# Nanobody design against a Niabella porin family protein

A phenylalanine at the end of a strand, just ahead of a glycine-aspartate loop, marks this site on a porin family protein from Niabella. Around it lie strands bearing leucines and serines, and loops rich in glycine and aspartate. The binder is a 116-residue nanobody. All structures and binding effects here come from prediction, not from laboratory tests.

Target sequence: MYIKKLTLAIAAVMSTVMMNAQSGLGIQAGVNFANVAGKDVSGAKLKTGFQVGVNYDLKMSEEFSLQPGLNYLQNGLKATGTFGDNTSSELKLNLPFLQLPILFKYHPEVSDGNKVILAAGPYASYGIGKIKASSGNMSETEDWGNINDGGFKRFDAGVKLIIGYELRNGLSLNLNGDLGLTRAVEDVKAHYSAFGITLGYRFK

Starting binder: EVKLVESGGGLVQPGGSLRLSCAASGSKLINVNMGWYRQTPGKQRDLVADIFYDGNTNYGDSVKGRFTISRDNTKNTVYLQMNSLKPEDTAVYYCYGYILLYGDYWGQGTQVTVSS

Folding the sequences together gives this model.
């Protein structure tokens, strides 16, 4: 008796949340070009990875929204070896992050329900799983850094910027820039950075 | 603080063998390449051997076939096996590492002396 009533109540709540969430829900997927940048950093080069995520537009007005999100993104960098004039060897690092951005979004209509997207705001990210280092046929995993071990820091906080174009059917093409404002490693003034291209879809 | 710590030098007779090792101090540091250079008084440091993260190696001409470099990426350690040692191999041997984001680092040097 109580189990049936509870089951119906849970189903009703879940149905209501899903109906309301779909009105502002968006998804995106794309490529991520990551590096570590800083004044004292040399030899770090862009690494290609992917990103995927969800977001929700909390409408503030016709043209403004607050957009919390949740993203998986592959940060990282490359380095090349130099042995005299030999530059053929490279090392890639994959640093998987889970990112929580909160963006202020400006999305004016410009043509037939199509919108320009400009968004900016803070993010916080947390490194998940393990760091993967690969070079040639070699692949190894590393744990995230702790105090005084020289490793990559698991926490990253910074600012995210998005420029995009959204069609009336909800499909969009977006460019993002992510700049970390916390250190990527303890002993070097270095910050995580990324640039990306995504395809998005906003549910109607 | 990043440091390279060398060990294994010493005195050996001609034709003998020594094994040098060098470890980076930070357990999570990533060495892109590591290697060994050597120096005799009044001369420049000469490449002995170096090794990239993937195991690719490069040797100085005077040591090819006699010396073998290897590395353990999980321990951030490089090894130099020196066989068939000659008096000409007498030098201070310096560990070298290019550490991702941190840059180039050198060890303090370890003396290798080959003499009867």
């Amino acid at each position: 008796m109580y189990i049936k009533k509870l089951t119906l109540a849970i189903a009703a709540v879940m149905s209501t949340v899903m109906m309301n969430a779909q009105s502002g829900l968006g998804i995106q997927a794309g490529v991520n070009f990551a590096n570590v940048a800083g004044k004292d950093v040399s030899g770090a080069k862009l690494k290609t990875g992917f990103q995927v995520g969800v977001n929700y537009d909390l409408k503030m007005s016709e043209e403004f929204s607050l957009q919390p999100g949740l993203n998986y993104l592959q940060n990282g960098l490359k380095a090349t070896g130099t042995f005299g004039d030999n530059t053929s060897s490279e090392l890639k690092l994959n640093l998987p992050f889970l990112q929580l951005p909160i963006l202020f979004k400006y999305h004016p209509e410009v043509s037939d329900g199509n919108k320009v997207i400009l968004a900016a705001g803070p993010y916080a990210s947390y490194g998940i799983g393990k760091i993967k280092a690969s070079s040639g046929n070699m692949s190894e995993t590393e744990d995230w850094g702790n105090i005084n071990d020289g490793g990559f820091k698991r926490f990253d906080a910074g600012v995210k910027l998005i420029i995009g174009y959204e069609l009336r059917n909800g499909l969009s093409l977006n460019l993002n820039g992510d700049l970390g404002l916390t250190r990527a490693v303890e002993d070097v003034k270095a910050h995580y950075s990324a640039f990306g291209i995504t395809l998005g879809y906003r549910f109607k | 603080e990043v440091k390279l710590v060398e060990s294994g030098g010493g005195l050996v007779q001609p034709g003998g063998s020594l094994r040098l090792s060098c470890a980076a101090s930070g357990s999570k540091l990533i060495n892109v390449n590591m290697g060994w250079y050597r120096q005799t008084p009044g001369k420049q440091r000469d490449l002995v051997a170096d090794i990239f993260y993937d195991g690719n190696t490069n040797y100085g001409d005077s040591v090819k076939g006699r010396f073998t470099i290897s590395r353990d990426n999980t321990k951030n350690t490089v090894y130099l096996q020196m066989n068939s040692l000659k008096p000409e191999d007498t030098a201070v041997y310096y560990c070298y590492g290019y550490i991702l984001l941190y840059g180039d680092y050198w060890g303090q040097g370890t003396q290798v002396t080959v003499s009867s």

Numbering is sequential along each chain, not by an antibody scheme. Mutations are always in the binder, and each trial is compared with the parent sequence, the best design so far.

Trial 1. With L100→W + Y102→H introduced in CDR3, predicted affinity falls. The tryptophan keeps the leucine's contacts with target L77 and L93 and reaches K78, A79 and L91. The smaller histidine retains target V188 but loses the tyrosine's packing on V185 and hydrogen bond to the G150 backbone. Those losses may outweigh the added bulk, though neither mutation is tested alone.

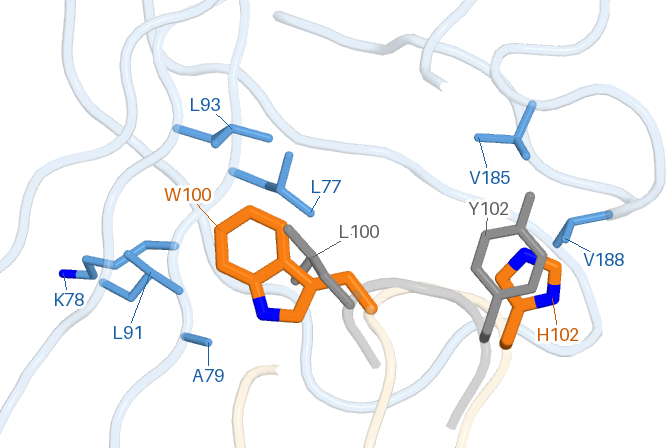
L100→W + Y102→H near target L77, L93 and V188, with old side chains gray, new ones orange and target residues blue. Each close-up shows one of several predicted models, with close polar atoms joined by dashes; the discussion ignores those that don't recur across predictions.

Trial 2. There is reason to expect that D54→H + L101→R makes binding much weaker. In the parent, D54 of CDR2 rests on target S135, and L101 of CDR3 sits among target V36, L77, F152 and V185. The mutant cannot be placed reliably. A charge in that hydrophobic pocket is a plausible cause.

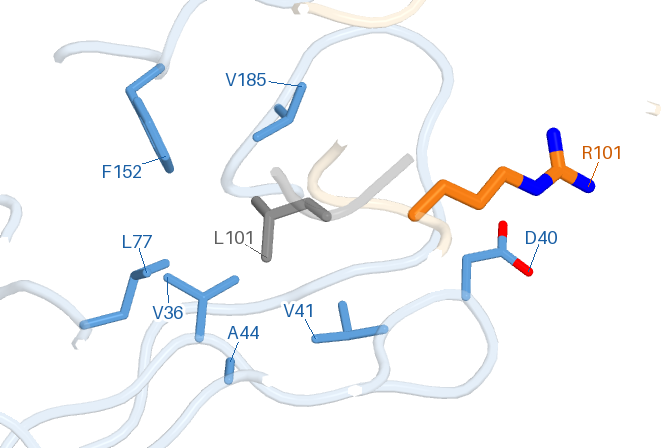
L101→R with target V36, L77, F152 and V185.

Trial 3. For predicted binding, Y53→L + L101→F is strongly detrimental. One mutation removes a CDR2 ring from target L91 and A133, while the other enlarges the side chain in the pocket. No dependable complex emerges, so their effects cannot be separated.

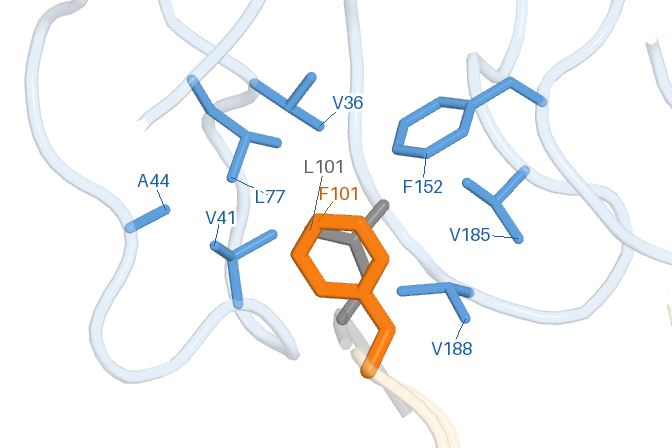
L101→F among target V36, L77, F152 and V185.

Trial 4. With S27→Y + V32→R introduced in CDR1, computed affinity drops sharply, and the binding mode is again uncertain. The parent's S27 only grazes target D149, while V32 lies against target A79. A long, charged arginine may fit poorly at that small nonpolar contact.

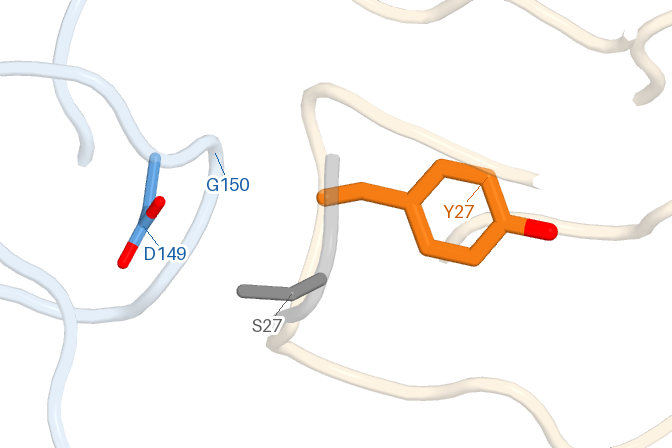
S27→Y beside target D149 and G150.

Trial 5. N58→W + Y102→R is expected to strengthen binding. In CDR2, N58 merely brushes target F83, whereas tryptophan covers F83, G84 and D85. R102 gives up the tyrosine's contacts with target G150 and V185, keeps V188 and forms a salt bridge with D187. Both aromatic packing and charge pairing could contribute, and the pair enters the parent sequence.

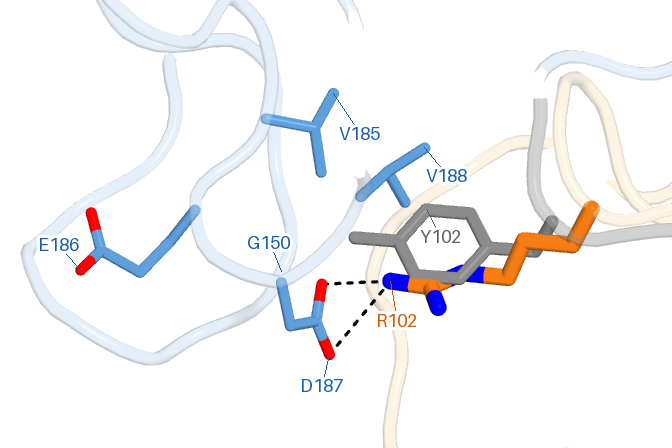
Y102→R near target V185, D187 and V188.

Trial 6. For modelled binding, G26→N + G55→R is beneficial. Neither glycine has a firm hold on the target. N26 of CDR1 now hydrogen-bonds to the backbone of target N148 and packs against D149, while R55 of CDR2 forms a salt bridge with target E140. Adding polar partners at these two spots probably explains the gain, and both are carried forward.

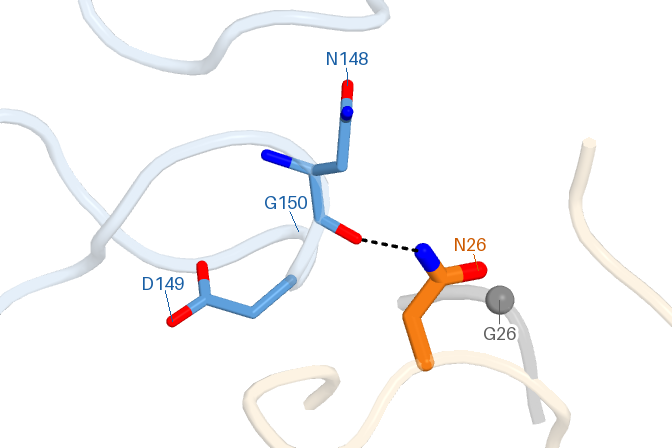
G26→N beside target N148, D149 and G150.

Trial 7. With L101→F introduced alone, predicted affinity falls. The ring keeps the leucine's pocket contacts and adds target V41 and V188. However, the parent's backbone hydrogen bond from 101 to target S42 disappears, and binder L100 leaves target L93. The larger side chain seems to disturb the seating of CDR3.

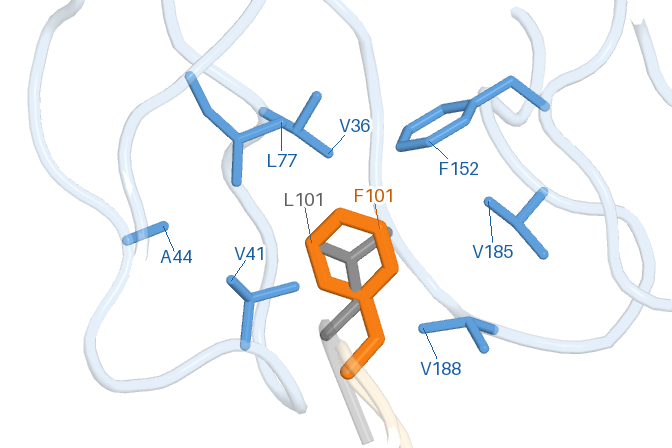
L101→F with target V36, V41, L77, F152 and V188.

Trial 8. There is reason to expect that D54→F makes binding stronger. The aspartate hydrogen-bonds to target S135 and touches M138. Phenylalanine sacrifices that bond but spreads over target L91, A133 to S135, and M138 to E140. A flat nonpolar ring likely suits this strand surface, and it removes a negative charge near E140. Binder V32 also gains contact with target L91. F54 joins the parent sequence.

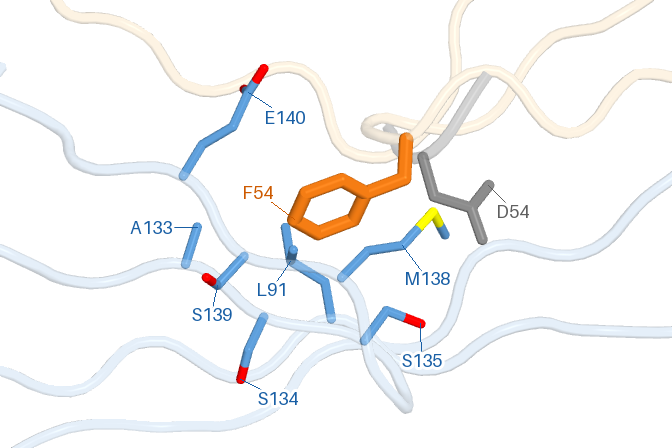
D54→F against target L91, A133, S135, M138 and E140.

Trial 9. For predicted binding, V32→A is highly detrimental. Alanine loses the valine's contact with target L91, the binder shifts, and its N26 and K28 lose their hydrogen bonds to target N148 and D149. The branched side chain apparently helps hold CDR1 in place.

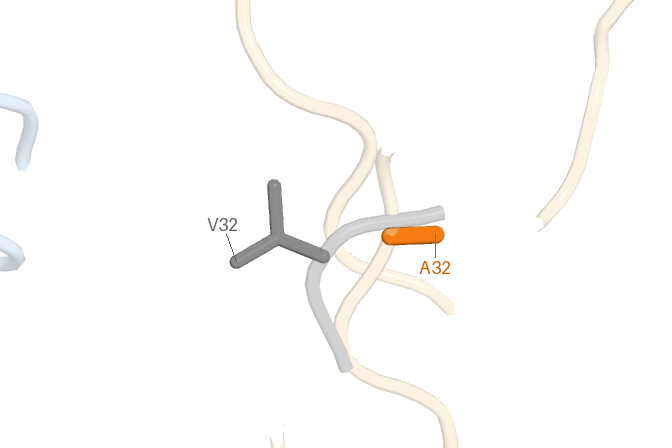
V32→A, with the old binder overlaid on the new pose and no target residue near enough to draw.

Trial 10. With L29→R + F54→Y introduced, modelled affinity falls steeply. The binder moves, and Y54 only skims target E140 in place of the phenylalanine's broad contact. R29 in CDR1 trades the leucine's packing on target G150 for a backbone hydrogen bond to D149, while binder N26 and K28 lose their bonds to that loop. Either the added hydroxyl or the new charge could be responsible.

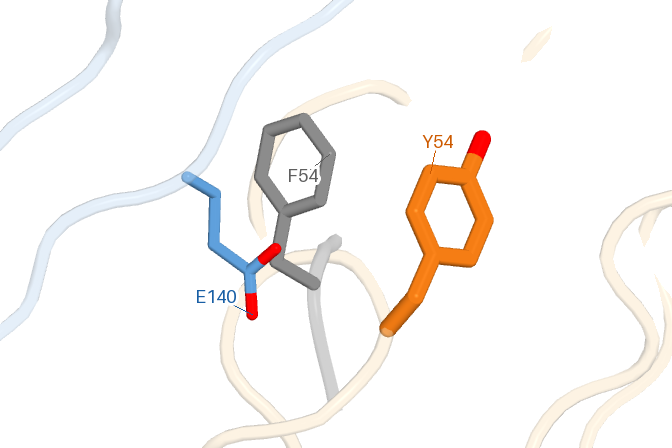
F54→Y near target E140, with the old binder overlaid on the new pose.

Trial 11. K28→Y + F54→R is expected to weaken binding greatly. Y28 only brushes the target loop where the lysine's backbone bonded to D149. R54 touches target E140 and forms a salt bridge with E142, but abandons the rest of the ring's footprint. Charge pairing does not appear to offset these losses.

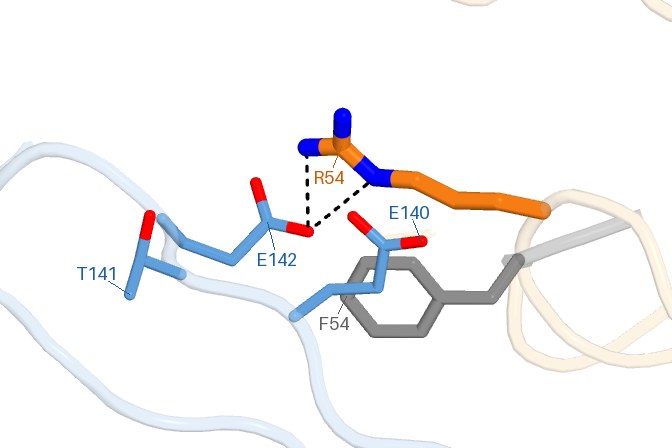
F54→R near target E140 and E142, with the old binder overlaid on the new pose.

Trial 12. For computed binding, Y53→S + F54→L is very detrimental. Serine still touches target L91 but loses the tyrosine's contact with A133 and hydrogen bond to E142. Leucine keeps part of the phenylalanine's footprint but misses L91, A133 and S139. The smaller pair probably leaves these strands poorly covered.

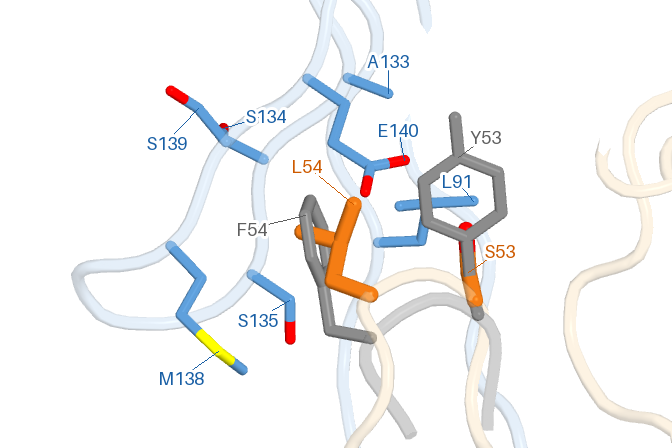
Y53→S + F54→L over target L91, A133, S135 and E140.

Trial 13. With I51→L + G103→N introduced, predicted affinity falls. Position 51 in CDR2 loses a faint touch on target F83, and 103 in CDR3 remains marginal to target S42. These contacts explain little. The effect may be indirect, since binder N26, V32 and D50 lose interactions, even as binder K75 gains salt bridges to target E140 and E142.

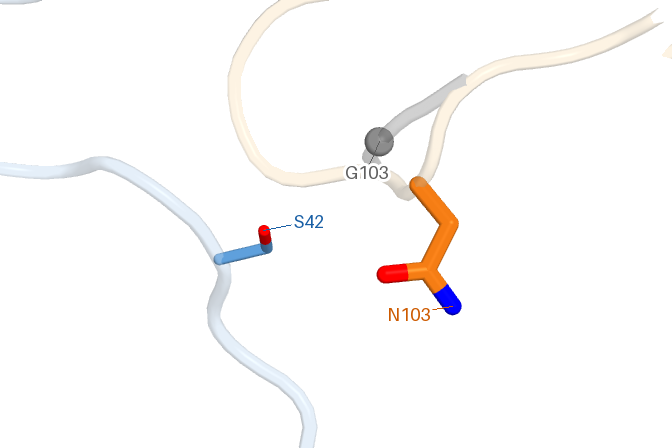
G103→N beside target S42.

Trial 14. There is reason to expect that S27→W + L101→Y makes binding far weaker. Like the serine, W27 hardly meets target D149. Y101 keeps the backbone bond to target S42 and most pocket contacts but loses V36. The pocket may again resist a larger ring, although the contacts do not account for so large a drop.

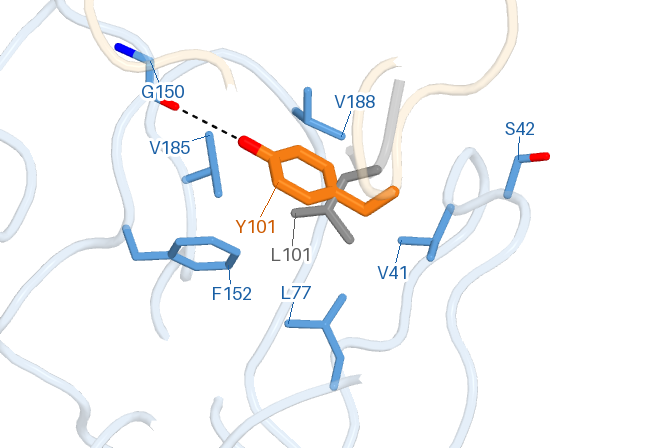
L101→Y among target S42, L77, F152 and V185.

Trial 15. For predicted binding, S27→E + Y53→P is strongly detrimental. E27 loses the serine's slight contact with target D149, perhaps through charge repulsion. Proline retains target L91 but not the tyrosine's contacts with A133 and E142, and it may also distort CDR2.

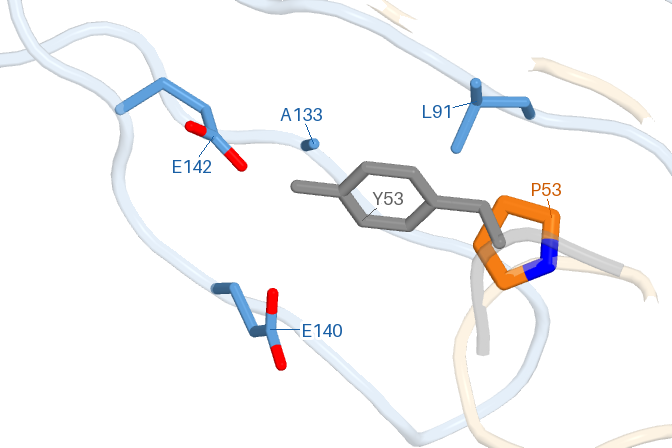
Y53→P near target L91, A133 and E142.

The best design comes from trial 8 and carries G26→N + D54→F + G55→R + N58→W + Y102→R. Its interface is confidently modelled, and its predicted binding is far better than that of the starting binder.

Final binder: EVKLVESGGGLVQPGGSLRLSCAASNSKLINVNMGWYRQTPGKQRDLVADIFYFRNTWYGDSVKGRFTISRDNTKNTVYLQMNSLKPEDTAVYYCYGYILLRGDYWGQGTQVTVSS

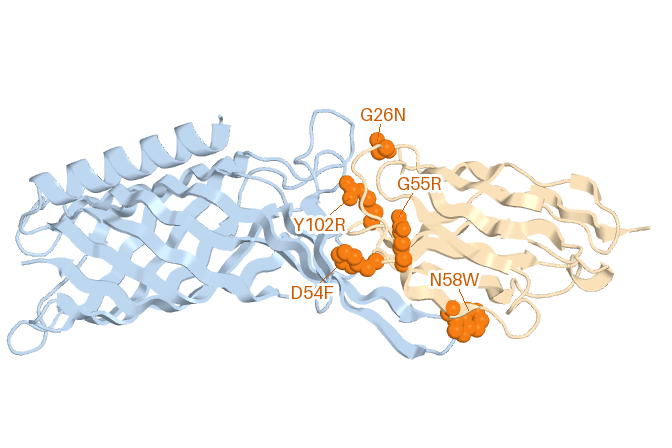
The final complex, with the target pale blue, the binder pale orange and side chains that differ from the start as orange spheres.

The predictions favor an aromatic CDR2, with F52, Y53 and F54 covering the strands around target L91 and S135, and W58 against target F83. They favor compact hydrophobic side chains elsewhere: V32 on target L91, L100 on L77 and L93, and L101 in the V36, L77, F152 and V185 pocket. At the polar margins, they favor N26 and K28 bonding to the backbone of target N148 and D149, and R102 pairing with target D187. R55 arrives together with N26, but its salt bridge is not among the final contacts, so its value is uncertain.

The clearest changes to avoid are shrinking V32 and placing an aromatic ring at 101, each predicted to weaken binding as a single mutation. Evidence from paired mutations also argues against arginine at 32 or 101, bulky or acidic residues at 27, and replacing Y53 or F54.